# Substitutions in a minibinder against an SRPBCC domain-containing protein

The target was an SRPBCC domain-containing protein from Verrucomicrobiota. Its binding site combined a helical surface with neighboring strands and loops, and was contacted by two helices of a 70-residue minibinder. All structures and outcomes described here were computational predictions, not laboratory measurements.

Target sequence: MTTCRNCKRSPANPPGGNPVPPEQPSGEIATARRLPWPREQVWGALAAPTALAEWWGPAGFTNEFHAFEFRPGGTWRFTMRAADGATYAMDHRFLEVVAPERLVIRHLQPGHDFTLTITLGVAGAGTLLGWSLLFDDPSEAARVRAFVAPANEQNLDRLAAHLAKQVPPPL

Starting binder sequence: SELSPEERREMYQEQLERLQRYKSVLERFLRELEDEGGSSDIDNEMAHMIRHMLKAIDRQIREIERKLQQ

Structure prediction before any mutation:
């Protein structure tokens, strides 16, 4: 029996659940999440401004949208608010909007510009969500990874919690 | 499909471990920002956001711990 000459070794010790991706490109901070809802339901939470305002951001923050033009080239401007009332202005553009599978968002902030790509793939009856932040400056990505990576995970936890509340009650 | 009691407990344990990892990583980074003197406006904003995230994570940890006691 001939062993496969082109087989790459399995990724070292992938844990169950969320395997670490292969080496990421310079400037990228990425994660993935398996969600039990079909892509169309997940897409609804991205496309509806009231839904998006509810779950967007790291844990402990609320949102007030000022512009939400959900189309390629559209503006998305909003204020994030911390529990103590401090505010953070966010200036985004939608670059790609391809229902129900792909959303590309540009974050504009000098020194911290990035492009967020959200993909929704079919995974059984559910969705495999990809979440990739690509910073313009790879050294900034490396510097802030310890903040941004947990923030992304919490943002996805909030998305999952939002979707769980949308399950209709029995009649 | 509904989760069994054991499956639900395992789900909460995994969530707790994730929250504890986020907390540990964020606390370390916050110390680094504060030790470097927090000289930039952006670093000060990150430190402020991290402190709020940590408060929220602590509440989430306590909630999960309560659920694990049921």
């Amino acid at each position: 029996m001939t062993t496969c000459r082109n087989c790459k070794r399995s990724p070292a010790n992938p844990p169950g659940g969320n395997p670490v991706p292969p080496e990421q490109p310079s400037g990228e901070i990425a994660t993935a999440r398996r969600l039990p809802w079909p892509r169309e339901q997940v897409w609804g939470a991205l496309a509806a401004p009231t839904a998006l305002a509810e779950w967007w951001g790291p844990a402990g923050f609320t949102n007030e949208f000022h512009a939400f033009e959900f189309r390629p080239g559209g503006t998305w401007r909003f204020t994030m608010r911390a529990a103590d009332g401090a505010t953070y202005a966010m200036d985004h553009r939608f670059l790609e909007v391809v229902a129900p599978e792909r959303l590309v968002i540009r974050h504009l902030q000098p020194g911290h510009d990035f492009t967020l790509t959200i993909t929704l793939g079919v995974a059984g009856a559910g969705t495999l969500l990809g979440w990739s932040l690509l910073f313009d400056d790879p050294s900034e990505a490396a510097r802030v990874r310890a903040f941004v990576a947990p923030a992304n995970e919490q943002n996805l936890d909030r998305l999952a919690a939002h979707l769980a509340k949308q399950v209709p009650p029995p009649l | 499909s509904e989760l069994s009691p054991e499956e639900r407990r395992e789900m909460y344990q995994e969530q707790l471990e994730r929250l504890q990892r986020y907390k540990s990583v964020l606390e370390r980074f916050l110390r680094e920002l504060e030790d470097e003197g927090g000289s930039s406006d952006i670093d000060n904003e990150m430190a402020h956001m991290i402190r709020h995230m940590l408060k929220a994570i602590d509440r989430q940890i306590r909630e999960i711990e309560r659920k694990l006691q049921q």

Binder helix 1 lay along the target's helical surface from A146 to Q154. Helix 2 shared that surface and also reached target F61, D84, Y88 and H112. Each trial was made from, and compared with, the best design so far, termed the parent.

## 1. L26→R and F29→E

Following L26→R and F29→E, predicted binding to the target was greatly reduced. In the parent's helix 1, L26 rested against target F147 and P150, and F29 against target A146 and F147. The variant could not be placed reliably, leaving its contacts unknown. Charged side chains probably suited this nonpolar patch poorly, although the two effects could not be separated.

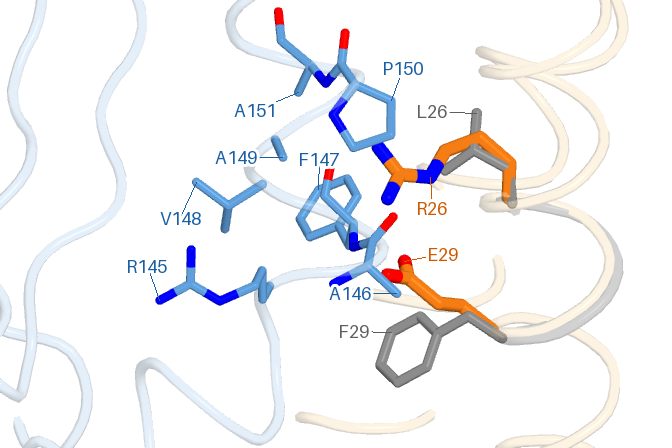
L26→R and F29→E overlaid on the parent's pose near target A146, F147 and P150, with old side chains gray, new ones orange and target residues blue. In every panel, a dashed line is a polar contact in that particular model; only those that persist from model to model count as bonds in the text.

## 2. L26→I

For this binder, L26→I was predicted to be roughly binding-neutral. Isoleucine covered target F147 and P150 as leucine had, suggesting that the position tolerated different branching in a hydrophobic side chain of the same size. The starting design remained the parent.

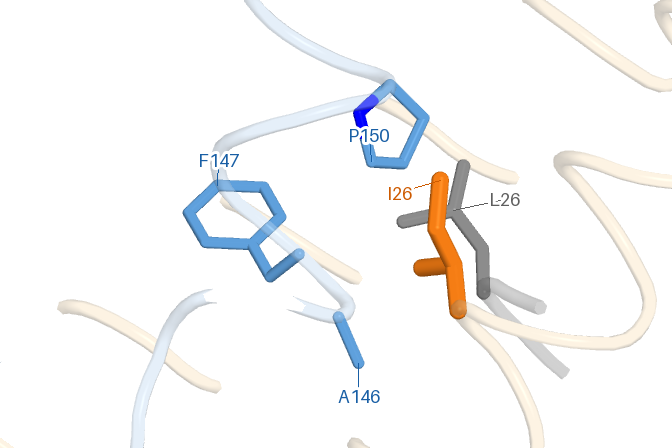
L26→I beside target A146, F147 and P150.

## 3. F29→N

Once F29→N was introduced, the binder was modelled to bind much more loosely. Asparagine still touched target A146 but no longer reached F147. Replacing an aromatic ring with a small polar amide probably removed important hydrophobic packing, and F29 was kept.

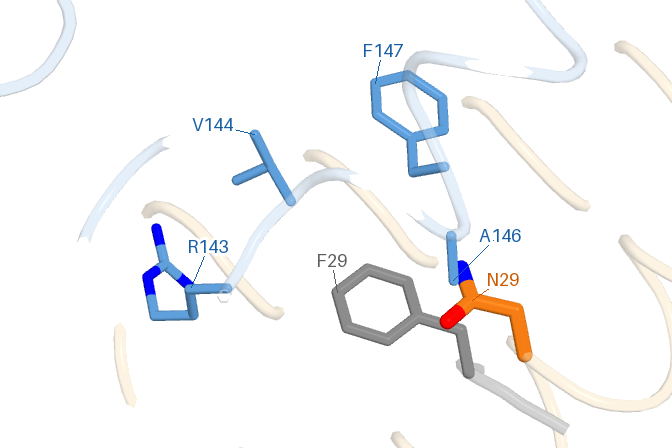
F29→N beside target R143, V144, A146 and F147.

## 4. M46→K

Given M46→K, the variant was expected to fall far short of the parent in binding. Lysine preserved this helix 2 position's contacts with target V144 and F147, but brought a positive charge near target R143. Binder I42 also lost contact with target H112, and binder H52 its hydrogen bond to target D84. Repulsion and partial burial of the charge were plausible causes.

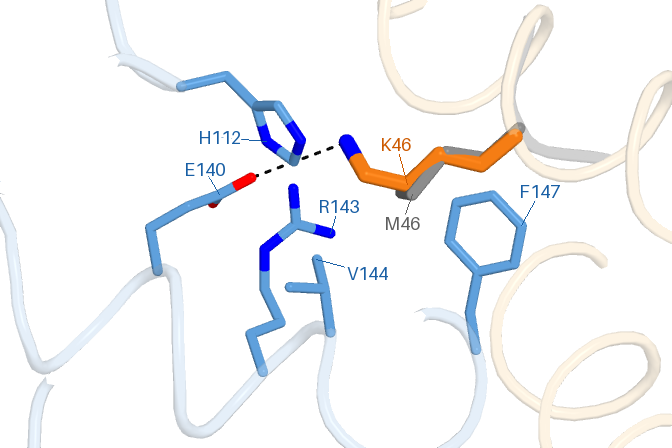
M46→K among target H112, R143, V144 and F147.

## 5. M46→S

Following M46→S, computed binding dropped sharply. Serine maintained contact with target F147 but not V144, and binder I42 again separated from target H112. The short polar side chain apparently could not fill the space occupied by methionine.

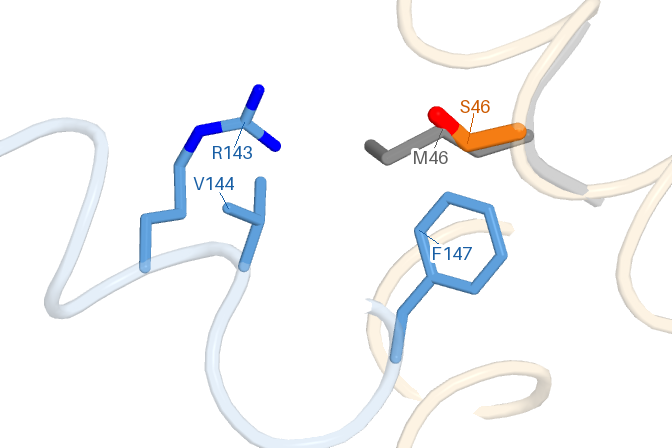
M46→S beside target R143, V144 and F147.

## 6. M46→Q

For this binder, M46→Q was predicted to hinder binding severely. Although close to methionine in length, glutamine also lost target V144 while retaining F147. Together, the three replacements suggested that position 46 needed nonpolar character, which length alone could not supply. Methionine was kept.

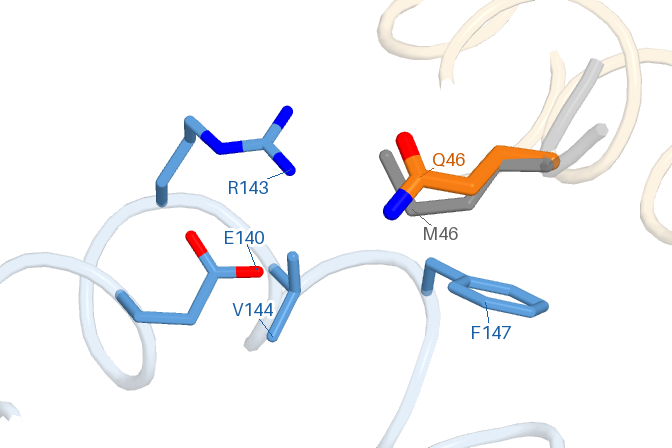
M46→Q beside target E140, R143, V144 and F147.

## 7. D43→E

With D43→E in place, the binder was modelled to bind far more loosely. Both acids formed a salt bridge from helix 2 to target R143, and no contacts were lost elsewhere. The contacts therefore did not explain the result, and aspartate was retained.

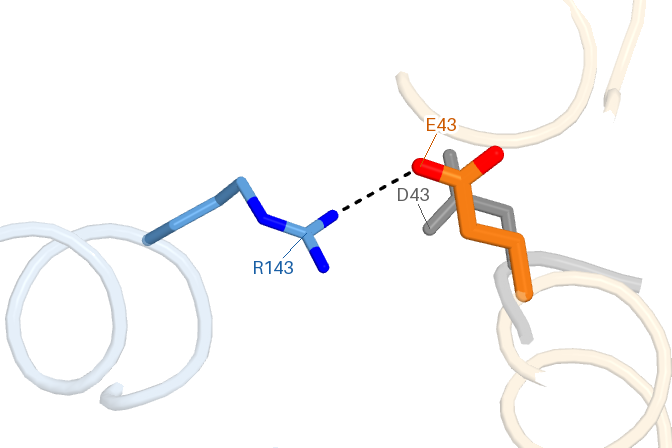
D43→E opposite target R143.

## 8. V25→F and M46→W

Given V25→F and M46→W, the variant was expected to bind much less well than the parent. Binder V25 had touched target A146 from helix 1, while M46 had lain against target V144 and F147. No dependable bound arrangement emerged for the variant. Either larger ring might have crowded the interface, but neither was tested alone.

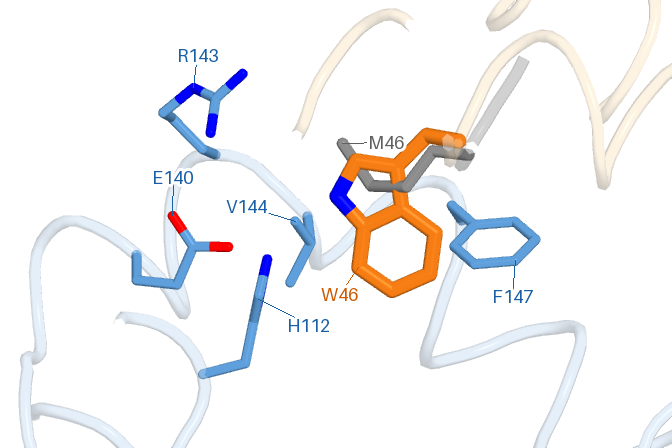
M46→W among target H112, R143, V144 and F147.

## 9. Y22→I and H52→D

Following Y22→I and H52→D, predicted binding was reduced. On helix 1, Y22 had spanned target P150, E153 and Q154, whereas isoleucine reached only P150. On helix 2, D52 stayed against target F61 and A82 and gained a hydrogen bond to Y88, but histidine's bond to target D84 gave way to a close pairing of negative charges. Lost coverage, repulsion or both could have been responsible.

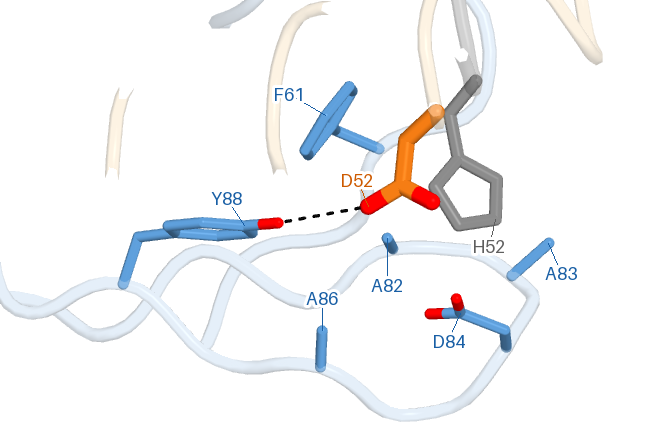
H52→D beside target F61, A82, D84 and Y88.

## 10. V25→A and D43→P

For this binder, V25→A with D43→P strongly hindered predicted binding. Neither new residue made a persistent target contact, so the packing against target A146 and the salt bridge to target R143 were lost at these positions. Proline might also have disturbed helix 2. The individual contributions were unresolved.

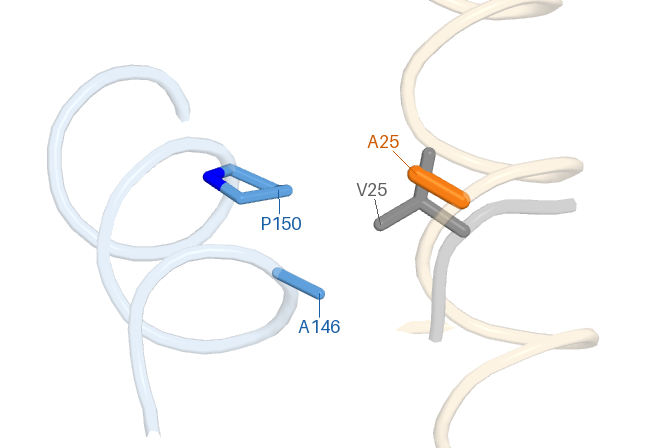
V25→A near target A146 and P150.

## 11. H48→M and H52→M

Once H48→M and H52→M were introduced, the binder was modelled to bind more loosely. Both helix 2 histidines had formed hydrogen bonds to target D84, and H48 another to target Y88. The methionines offered only packing, M48 against target D84 and Y88 and M52 against target F61 and A82. This part of the site appeared to prefer polar partners, and the starting design remained the parent.

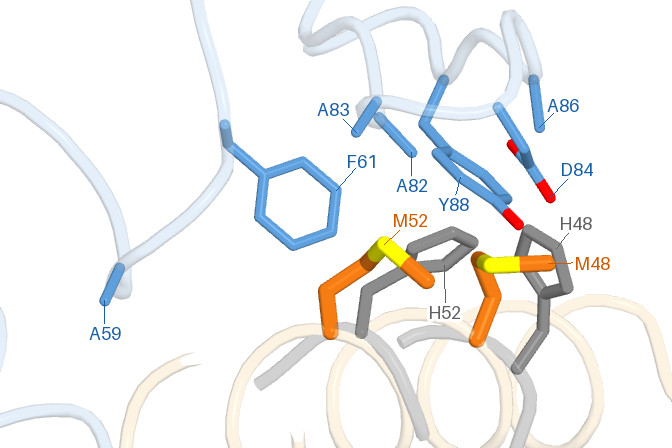
H48→M and H52→M beside target F61, A82, D84 and Y88.

## 12. I42→S and M49→F

Given I42→S and M49→F, the variant was expected to surpass the parent in binding. Serine replaced a packing contact with a hydrogen bond to target H112. Farther along helix 2, phenylalanine kept methionine's contacts with target F61, Y88 and F147 and added P58 and M80, plausibly filling this aromatic pocket more completely. Binder Q60 gained a hydrogen bond to target Q154, while binder H48 lost its bond to target D84. Neither substitution could be credited alone, and both were carried into the new parent.

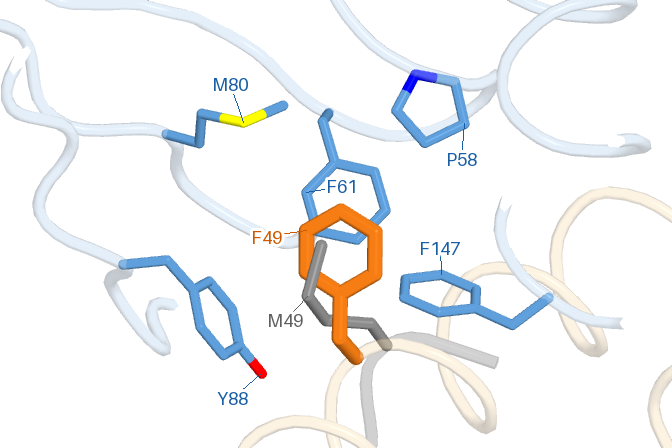
M49→F among target P58, F61, M80, Y88 and F147.

## 13. H48→V and M53→Y

Following H48→V and M53→Y, computed binding was weaker than that of the new parent. Valine only grazed target Y88, to which histidine had been hydrogen-bonded. Tyrosine, also on helix 2, preserved methionine's contacts with target P58, F147 and A151 and added a hydrogen bond to Q154. The lost bond at position 48 or the added bulk at 53 might have outweighed that gain, and the pair was discarded.

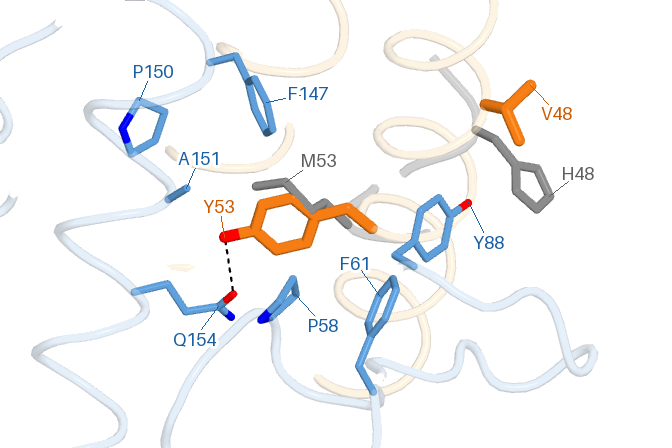
H48→V and M53→Y with target P58, Y88, F147, A151 and Q154.

## 14. D43→N and M53→V

For this binder, D43→N with M53→V was predicted to impair binding greatly. Asparagine reduced the salt bridge with target R143 to a hydrogen bond. Valine touched target P58 and F61 but did not reach F147 or A151 as methionine had. Removal of the charge and shortening of the hydrophobic side chain were both credible causes.

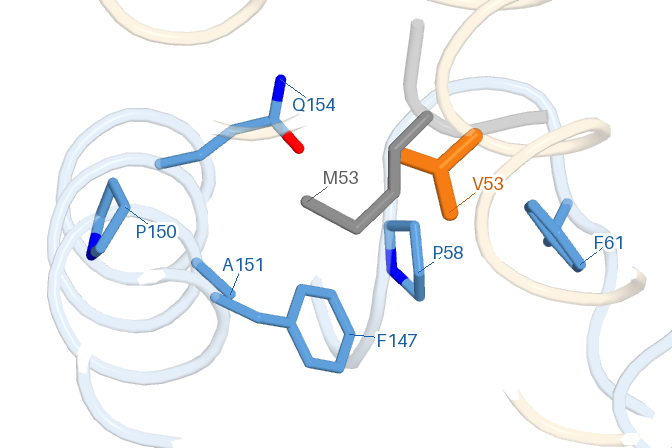
M53→V near target P58, F61, F147 and A151.

## 15. H52→N

With H52→N in place, the binder was modelled to bind more tightly. Asparagine retained the contacts with target F61 and A82 and the hydrogen bond to D84, without otherwise pressing against that aspartate. Binder H48 also regained its hydrogen bond to target D84. A compact, neutral donor probably suited this loop, unlike the acidic or nonpolar residues tried earlier in paired substitutions. This variant became the parent.

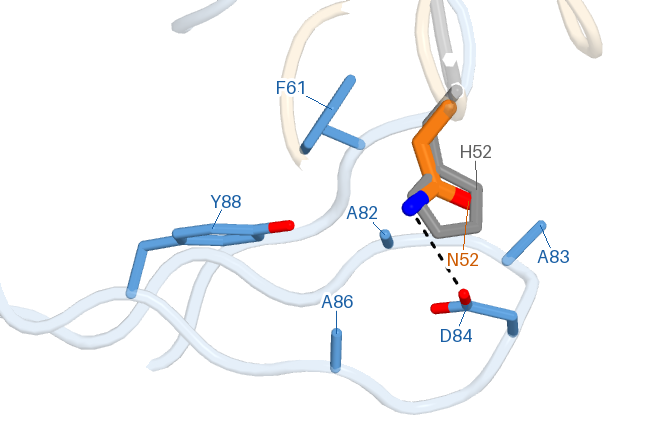
H52→N beside target F61, A82, D84 and Y88.

## 16. L26→Y and N44→Q

Given L26→Y and N44→Q, the variant was expected to fall short of the parent in binding. Tyrosine kept leucine's contacts with target F147 and P150 and added hydrogen bonds to target Q154 and the backbone of P150 and A151. Binder position 44, on helix 2, had no lasting target contact in either form. Elsewhere, binder V25, M53 and A56 lost their respective contacts with target A146, A151 and A59. The larger ring might have displaced neighboring packing, although an effect of Q44 could not be excluded. Neither substitution was kept.

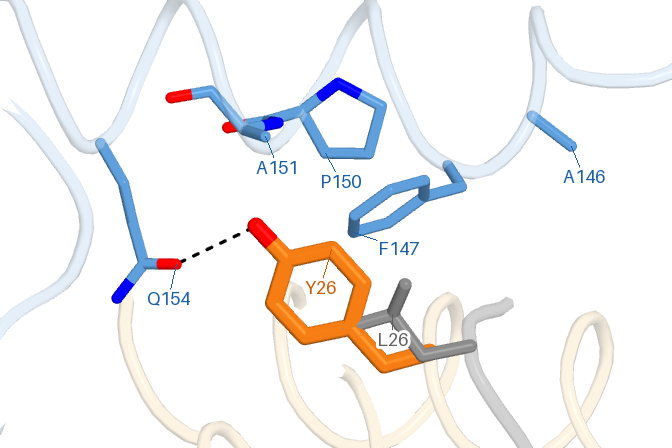
L26→Y beside target F147, P150, A151 and Q154.

## Final design and interface preferences

The best design came from trial 15 and carried I42→S, M49→F and H52→N. It was predicted to bind better than the starting design, and its interface was modelled with confidence.

Final binder sequence: SELSPEERREMYQEQLERLQRYKSVLERFLRELEDEGGSSDSDNEMAHFIRNMLKAIDRQIREIERKLQQ

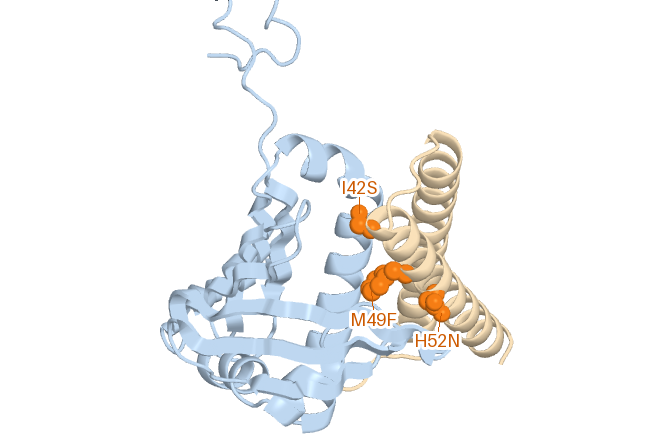
The final complex, with the target pale blue, the binder pale orange and the substituted side chains S42, F49 and N52 as orange spheres.

The predictions favored a hydrophobic core around target F147, supplied by binder L26, F29, M46, F49, I50 and M53. Single substitutions gave the clearest support for phenylalanine at 29 and methionine at 46, while position 26 accepted leucine or isoleucine. Phenylalanine at 49 was favored in combination with serine at 42, a hydrogen-bond partner for target H112. Support for keeping binder Y22, V25, H48 and M53 came only from paired substitutions.

Around this core, the predictions preferred aspartate at binder position 43, even over glutamate, opposite target R143, and the hydrogen-bond donors H48 and N52 opposite target D84. They disfavored polar or charged replacements at 29 and 46. With less certainty, they also disfavored larger rings at 25, 26, 46 and 53, nonpolar residues at 48, and an acidic or nonpolar residue at 52. Added hydrogen bonds did not ensure better predicted binding when existing contacts were lost alongside them.